# Side-chain substitutions in an antibody Fv against an XRE family regulator

A polar protein surface poses a problem of exchange: each group that a binder covers gives up water, and the new contacts must repay that loss. The site considered here, on an XRE family transcriptional regulator from Coriobacteriia, presents histidines, hydroxyls, amides and charged groups among a few aliphatic side chains, spread over helices and loops.

Target sequence: MKYFEIGQRIRRYRKACGLSQEALAGRVGISVTHMSHIETGNTKLSLPVLAKIADELSVGVDALLSDAPKPDKAVLSAEVQEILDSFEANELPVAIEVLRALRNALAKQRD

Starting antibody Fv: VH: EVQLQESGPSLVKPSQTLSLTCSVTGVSITNKERNWIRKFPGNKFEYMGYIYDDGSTNYNPSLKSRISFTRDTSKNQFYLKLNSVTTEDTATYYCAIGPGAIWGAGTTVTVSS VL: DVVMTQSPVSLPVSLGDQASISCRSSQSLVNSDGNTFLHWFLQKPGQSPKLLIYKVSNRASGVPDRFSGSGSGTDFTFKISRVEAEDLGVYFCFQETHLPSTFGGGTKLEIK

Computed backbone of the complex, before any changes:
């Protein structure tokens, strides 16, 4: 567990939300000093605190623990899954075949 | 009124583990640092670190290999263990809550053969 | 470690005088969000420390307004506008911006 990297991600998301350390600490229910030490990686923060921080920043805990999937692929993956879920089971092979054909056509174009 | 009281041995032999208890009485204070601080002969303070209500810990790096904090929220107590003590660990040990807003009375621990 | 240097080491005063104590840190105590975790304590003889000022200039609950703190960056000042007999003791600055948190060496306030 690399607490420094977790702290940097917390700070990045917090600043993106426009929150001061005091504001986030207040929402989580911890002291501003404890928040500051979490962000600098100097505290072995607990899972309950990490979960509260993630919730207040409207991100998943996984986004704080490691690099998230690239946003463009993560967003597209969720949309693709939604589309795939709309097909009947007997229709899925056709959908996959179309995607394979598109991948192959695009690969040929790049050559 | 919130009060803190340190308890534990006043004499510990070298190489042994020092174990101290901080008992908190009065109104329960949550979501604040539970700190350990010691004052050496010669009036020099050393901050040892804290444990938070959620189990998060912060240790002075000079002590990190020897020190551990735990707590028991049901007893309103938190604890210090310091392994492998030497005569240089002789000090008055204090517990404190928050940014030092409330301190215990302190307990003097002598490490001697 | 951040070294906290207090001056003077001993400060003799008459009752009613202003007292001023300096605390200098070996590096800035301002964190990346602009917070400065610099505090002042008084330890009276035979007693445990008592918090007087937190985050540079905020008086702790129940602390008289004759006590004040100021400063920024690396230079901090604690003042008593009118010294009273119960102010006797040793004053410490303490920083927790940088780990390990560190105390100053203390300033003994003595009544003449």
């Amino acid at each position: 567990m690399k607490y420094f990297e977790i702290g940097q991600r917390i700070r990045r998301y917090r600043k993106a939300c426009g929150l001061s350390q005091e504001a986030l600490a207040g929402r989580v229910g911890i002291s501003v000093t404890h928040m500051s030490h979490i962000e600098t990686g100097n505290t072995k923060l607990s899972l309950p605190v990490l979960a509260k921080i993630a919730d207040e920043l409207s991100v998943g805990v996984d986004a704080l623990l490691s690099d998230a999937p690239k946003p463009d692929k993560a967003v597209l993956s969720a949309e693709v899954q939604e589309i795939l879920d709309s097909f009947e089971a007997n229709e899925l092979p056709v959908a996959i075949e179309v995607l394979r054909a598109l991948r192959n056509a695009l690969a040929k174009q790049r050559d | 009124e919130v009060q803190l009281q340190e308890s534990g041995p006043s004499l510990v032999k070298p190489s042994q583990t020092l174990s101290l208890t901080c008992s908190v009485t009065g109104v329960s204070i949550t979501n604040k640092e539970r700190n350990w601080i010691r004052k050496f002969p010669g009036n020099k303070f050393e901050y040892m670190g804290y444990i938070y209500d959620d189990g998060s810990t912060n240790y002075n790096p000079s002590l990190k290999s020897r020190i551990s904090f735990t707590r028991d929220t049901s007893k309103n107590q938190f604890y210090l263990k310091l392994n492998s003590v030497t005569t240089e660990d002789t000090a008055t040990y204090y517990c404190a809550i928050g940014p030092g807003a409330i301190w215990g009375a302190g307990t003097t621990v002598t490490v001697s053969s | 470690d951040v070294v906290m240097t207090q001056s003077p080491v001993s400060l003799p005063v008459s009752l009613g005088d202003q007292a001023s104590i300096s605390c200098r840190s070996s590096q800035s105590l301002v964190n990346s969000d602009g917070n400065t975790f610099l505090h002042w304590f008084l330890q009276k003889p035979g007693q445990s420390p008592k918090l007087l000022i937190y985050k540079v200039s905020n008086r702790a609950s129940g602390v008289p307004d004759r006590f004040s703190g100021s400063g920024s960056g690396t230079d901090f000042t604690f003042k008593i506008s009118r010294v009273e007999a119960e102010d006797l003791g040793v004053y410490f600055c303490f920083q927790e911006t940088h780990l390990p948190s560190t105390f100053g060496g203390g300033t003994k306030l003595e009544i003449k």

All structures and effects on binding described here are computed, and none has been measured. Numbering is sequential along each chain. Binder residues carry the label VH or VL, and unlabelled residues belong to the target. Each candidate is made from the baseline, the best design so far, and compared with it.

## VL N35S

VL Asn35, in CDR-L1, hydrogen-bonds to the target's Gln21. Serine is modeled in its place and appears to impair binding. No reliable pose emerges, but the shorter side chain may fail to reach Gln21. The asparagine stays.

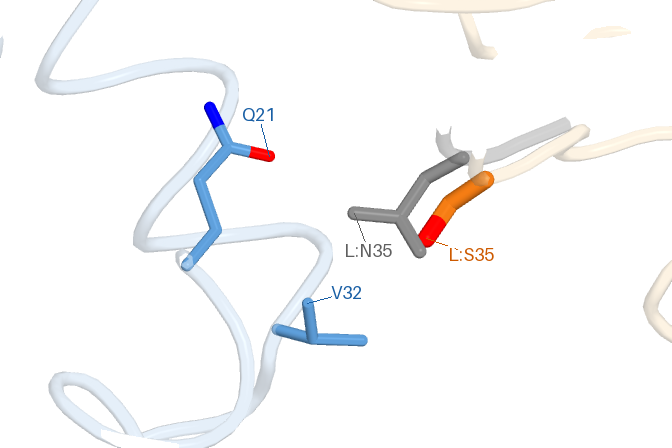
VL N35S is shown near Gln21 and Val32, with the old side chain gray, the new one orange and target residues blue. Dashes in these pictures mark polar contacts in a single prediction; the discussion ignores those that don't recur across predictions.

## VH Y52M

VH Tyr52, in CDR-H2, lies against Ile30 and His34 and hydrogen-bonds to the Ser31 backbone. Judged against the baseline, methionine here confers improved predicted binding. It keeps both packing contacts without the hydrogen bond, suggesting that a flexible nonpolar chain fits this patch well enough to make the bond dispensable. The substitution is carried forward.

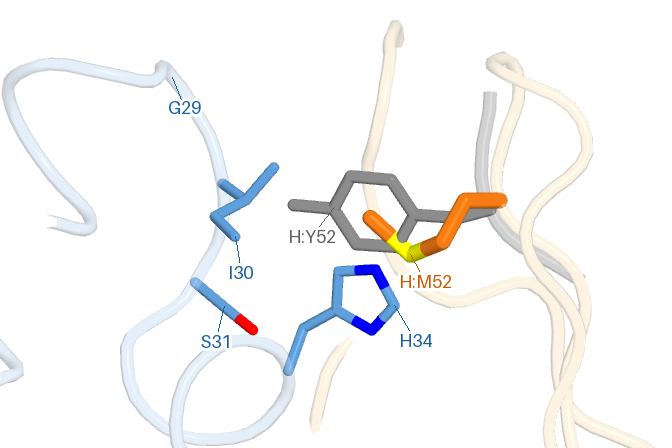
VH Y52M is shown with target Gly29, Ile30, Ser31 and His34.

## VH D54E and VL E96F

VH Asp54, in CDR-H2, bonds to Ser46 through side chain and backbone and also touches Val49. VL Glu96, in CDR-L3, rests on Thr33 and bonds through its backbone to His37. If they become glutamate and phenylalanine respectively, the complex is expected to be more stable.

VH Glu54 adds a hydrogen bond to His34, VL Phe96 adds packing against His37, and VH Glu33 gains a bond to the His34 backbone. Longer reach and an aromatic face could both help, but their contributions cannot be separated. Both substitutions enter the baseline.

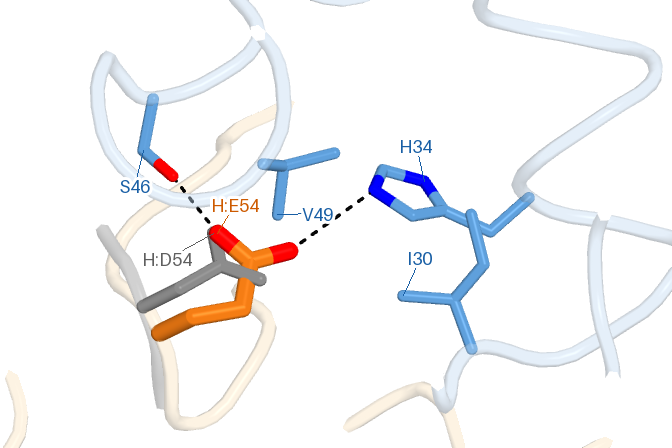
VH D54E is shown with target Ile30, His34, Ser46 and Val49.

## VH Y50L

VH Tyr50, in CDR-H2, packs against His34 and hydrogen-bonds to His34, His37 and Thr43. This candidate models leucine there, which appears to impair binding severely, and it is discarded. The complex cannot be placed with confidence. Leucine has neither a flat ring nor a hydroxyl, so either loss could be responsible.

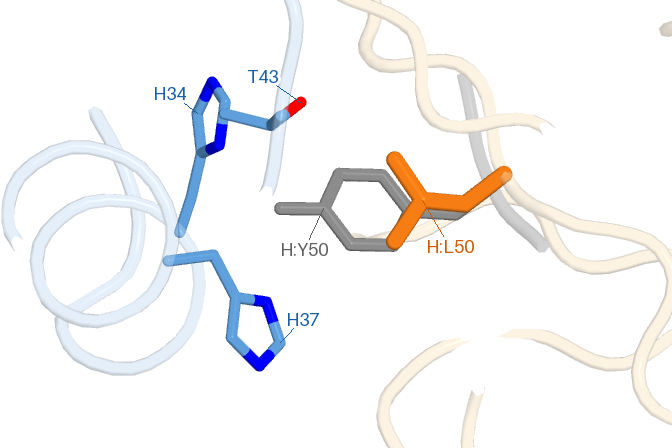
VH Y50L is shown with target His34, His37 and Thr43.

## VH S56D and VL F96E

VH Ser56, in CDR-H2, touches Leu45 and bonds to the Ser46 backbone, while VL Phe96 covers Thr33 and His37. Relative to the baseline, aspartate at the first position with a return to glutamate at the second confers diminished predicted binding.

VH Asp56 gains contacts, including hydrogen bonds to His34 and Ser46. However, VL Glu96 loses the His37 packing, and the bonds from VH Asn31 to Ser31 and from VH Glu33 to His34 disappear. Desolvating two more carboxylates may cost more than the new bonds return, although neither substitution can be blamed alone. Neither is kept.

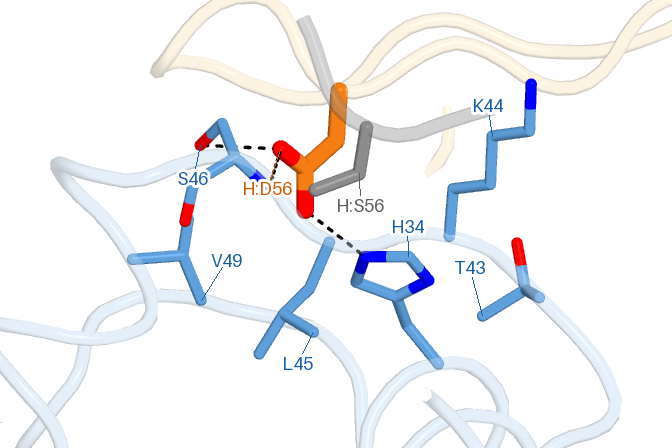
VH S56D is shown with target His34, Leu45, Ser46 and Val49.

## VL L99F

VL Leu99, in CDR-L3, sits against His37 and Asn42. Assuming the binder acquires phenylalanine here, the complex is predicted to be less stable. The ring touches the same residues, but VH Tyr50 loses its bond to Thr43 and VH Glu54 its bond to His34, even as VH Asn58 gains contacts. The added bulk may shift the neighbouring interface. The baseline stands.

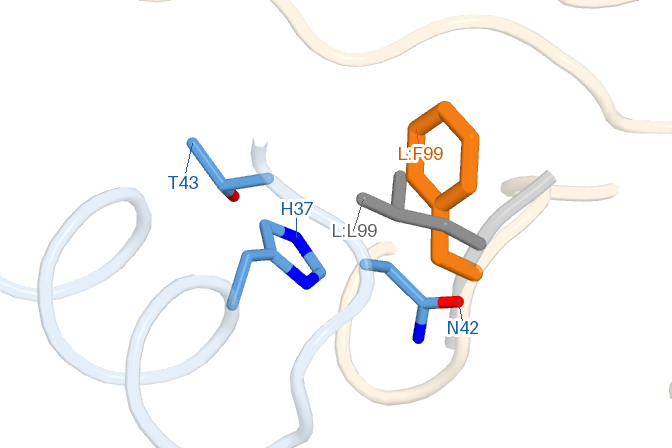
VL L99F is shown with target His37, Asn42 and Thr43.

## VH T57D

VH Thr57, in CDR-H2, forms a backbone-to-backbone hydrogen bond with Lys44. When aspartate is modeled here, binding appears to weaken. The new residue only grazes Thr43 and Lys44, and the backbone bond is gone. Main-chain alignment probably matters more than placing a negative charge near the lysine, and threonine is retained.

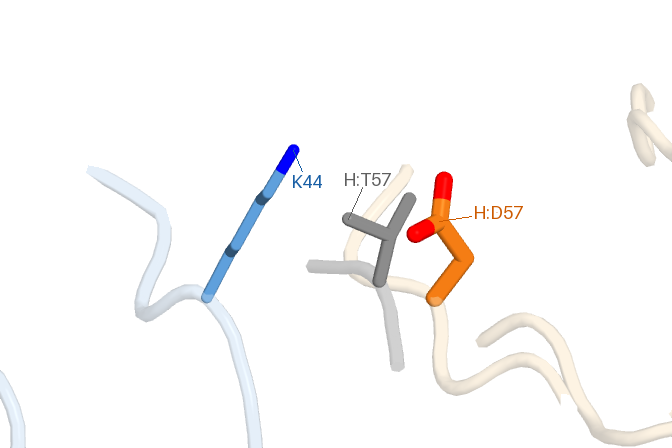
VH T57D is shown with target Lys44.

## VH Y50F

Phenylalanine removes only the hydroxyl of VH Tyr50, which bonds to His34, His37 and Thr43. Against the baseline, this substitution lowers predicted binding and is rejected. The ring packs against His34 and Thr43 without hydrogen bonds, and VH Met52 loses contact with Ile30. Because the penalty is smaller than with leucine, ring and hydroxyl both seem to contribute.

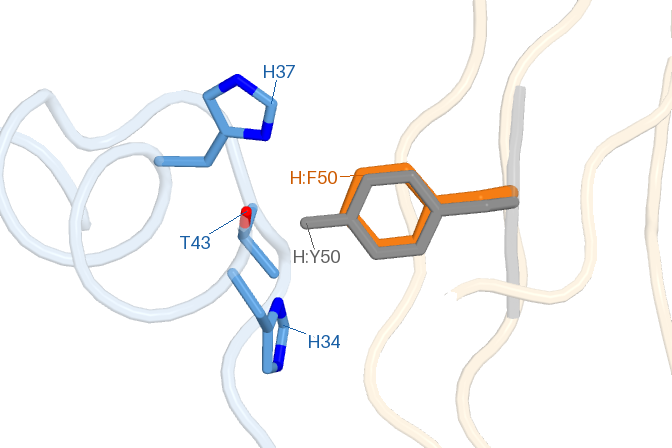
VH Y50F is shown with target His34, His37 and Thr43.

## VH S56T

Threonine adds a methyl group to VH Ser56, which contacts Leu45 and the Ser46 backbone. With this change, the complex is expected to be less stable. VH Thr56 makes only glancing contact, and VH Tyr50 and VH Glu54 lose hydrogen bonds too. A branched side chain may keep the loop from settling closely, and serine remains.

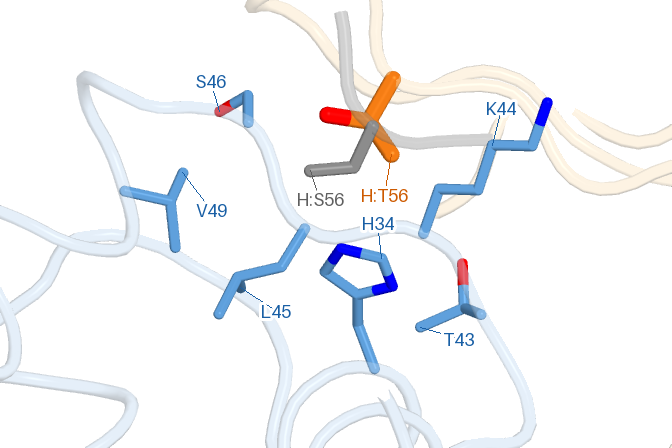
VH S56T is shown with target His34, Thr43, Lys44, Leu45 and Ser46.

## VL L99N

This candidate replaces VL Leu99, which touches His37 and Asn42, with a polar residue of similar size. The modeled asparagine appears to enhance binding and joins the baseline. It retains only the Asn42 contact, and VH Tyr50 loses its bond to Thr43, so the contacts do not explain the gain. An amide may simply suit these polar surroundings better than leucine or phenylalanine.

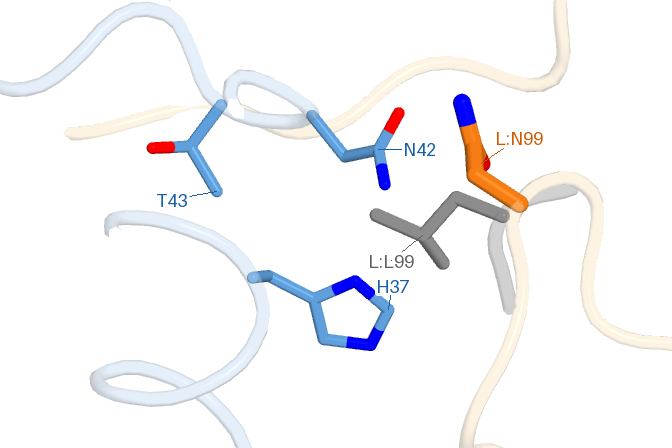
VL L99N is shown with target His37, Asn42 and Thr43.

## VH N31S

VH Asn31, in CDR-H1, pairs its backbone with that of the target's Ser31. Compared with the baseline, serine confers essentially no change in predicted binding. It preserves the bond and adds contact with Ile30. The tolerance plausibly reflects a main-chain interaction that either residue can supply. The baseline keeps asparagine.

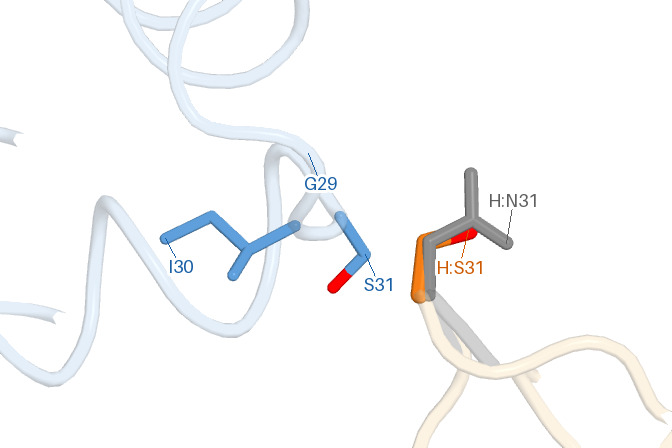
VH N31S is shown with target Gly29, Ile30 and Ser31.

## VL D33Y

VL Asp33, in CDR-L1, forms a salt bridge with Arg14, and both touches Gln21 and bonds to its backbone. Should it become tyrosine, the complex is predicted to be far less stable. There is no dependable structure to inspect, but a bulky neutral ring is unlikely to replace a compact charge partner for arginine. Aspartate stays.

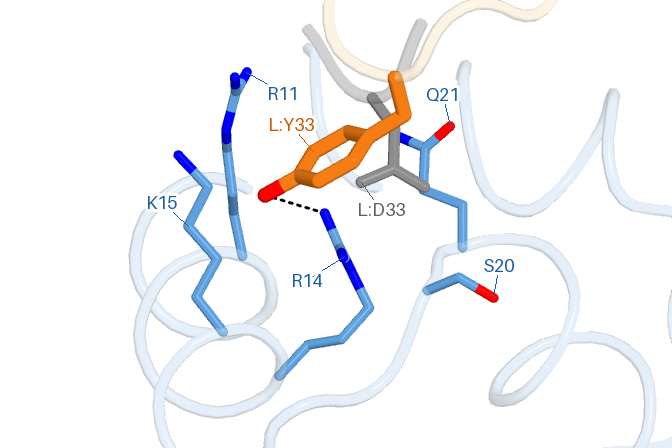
VL D33Y is shown with target Arg11, Arg14, Lys15 and Gln21.

## VH Y50S

In the current baseline, VH Tyr50 packs against His34 and hydrogen-bonds to it. Serine is modeled here and appears to impair binding greatly, so tyrosine is kept. The pose is uncertain, but together with leucine and phenylalanine, this result suggests that a hydroxyl is useful only with the reach and surface of the ring.

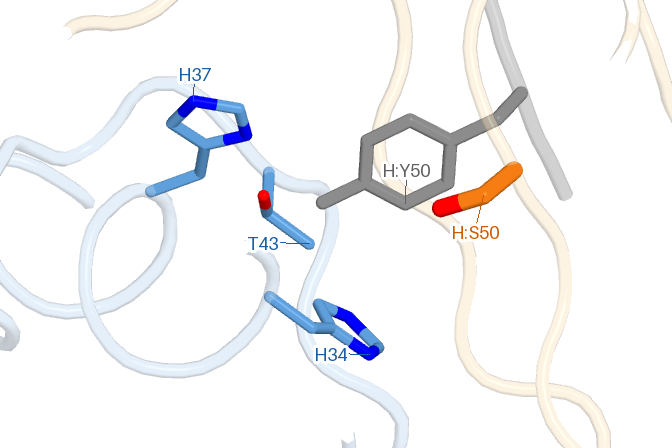
VH Y50S is shown with target His34, His37 and Thr43.

## VH M52R

VH Met52 rests on Ile30 and His34. Judged against the baseline, arginine confers sharply diminished predicted binding and is not adopted. No trustworthy pose results. A patch that accepts tyrosine and prefers methionine probably cannot accommodate a long side chain whose charge needs solvation.

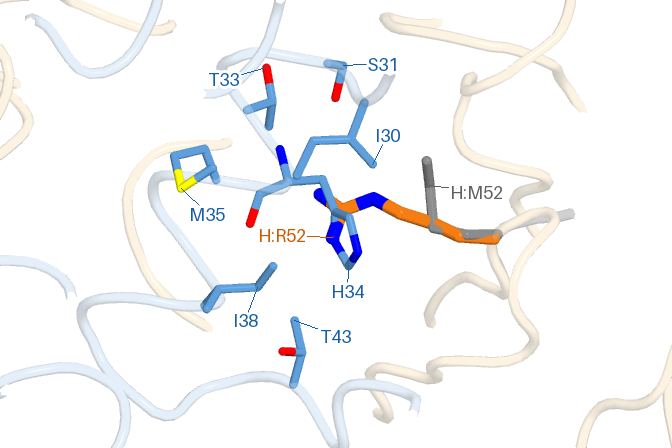
VH M52R is laid onto the earlier design's pose, with target Ile30, His34, Met35 and Ile38.

## VH N58L

VH Asn58, in CDR-H2, hydrogen-bonds to the Asn42 backbone. Assuming the binder acquires leucine here, the complex is expected to be more stable. VH Leu58 lies against His37, Asn42 and Thr43, and this broader packing seems to outweigh the loss of the amide's bond and of one between VH Ser56 and Ser46. The substitution is kept.

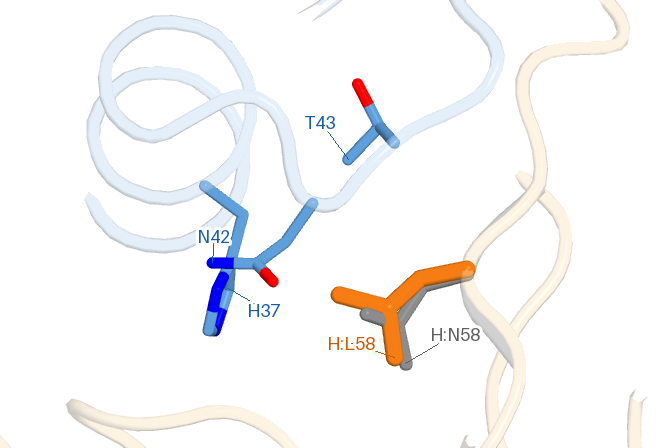
VH N58L is shown with target His37, Asn42 and Thr43.

## The resulting design and the target's preferences

The best design combines VH Y52M, D54E and N58L with VL E96F and L99N. Its predicted binding is far better than that of the starting Fv, and its interface is modeled with confidence.

Final sequence: VH: EVQLQESGPSLVKPSQTLSLTCSVTGVSITNKERNWIRKFPGNKFEYMGYIMDEGSTLYNPSLKSRISFTRDTSKNQFYLKLNSVTTEDTATYYCAIGPGAIWGAGTTVTVSS VL: DVVMTQSPVSLPVSLGDQASISCRSSQSLVNSDGNTFLHWFLQKPGQSPKLLIYKVSNRASGVPDRFSGSGSGTDFTFKISRVEAEDLGVYFCFQFTHNPSTFGGGTKLEIK

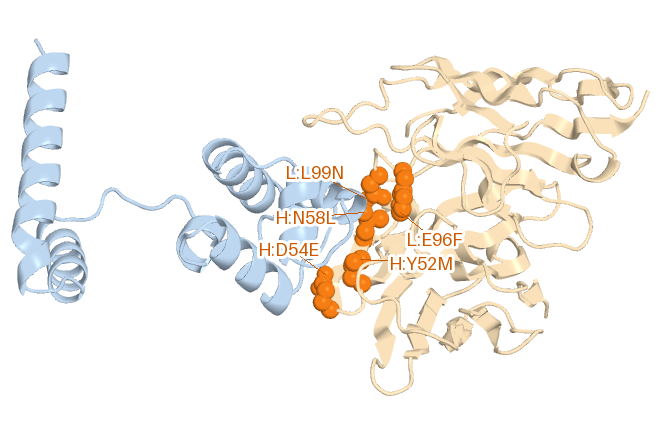
The final complex is shown with the target pale blue, the binder pale orange and side chains that differ from the start as orange spheres.

The predictions favor an interface built around CDR-H2 and the target's His34. They call for tyrosine at VH 50, flexible nonpolar methionine at VH 52 and leucine packing at VH 58, with serine at VH 56 and threonine at VH 57 preserving bonds to the target backbone. Glutamate at VH 54 and phenylalanine at VL 96 are favored as a pair. Elsewhere in VL, compact polar residues are preferred: aspartate at 33 facing Arg14, and asparagine at 35 and 99 facing Gln21 and Asn42.

The largest predicted penalties come from removing the ring at VH 50, placing arginine at VH 52 and exchanging the VL 33 carboxylate for tyrosine. Branching at VH 56, aspartate at VH 57, shortening at VL 35 and aromatic bulk at VL 99 are also disfavored.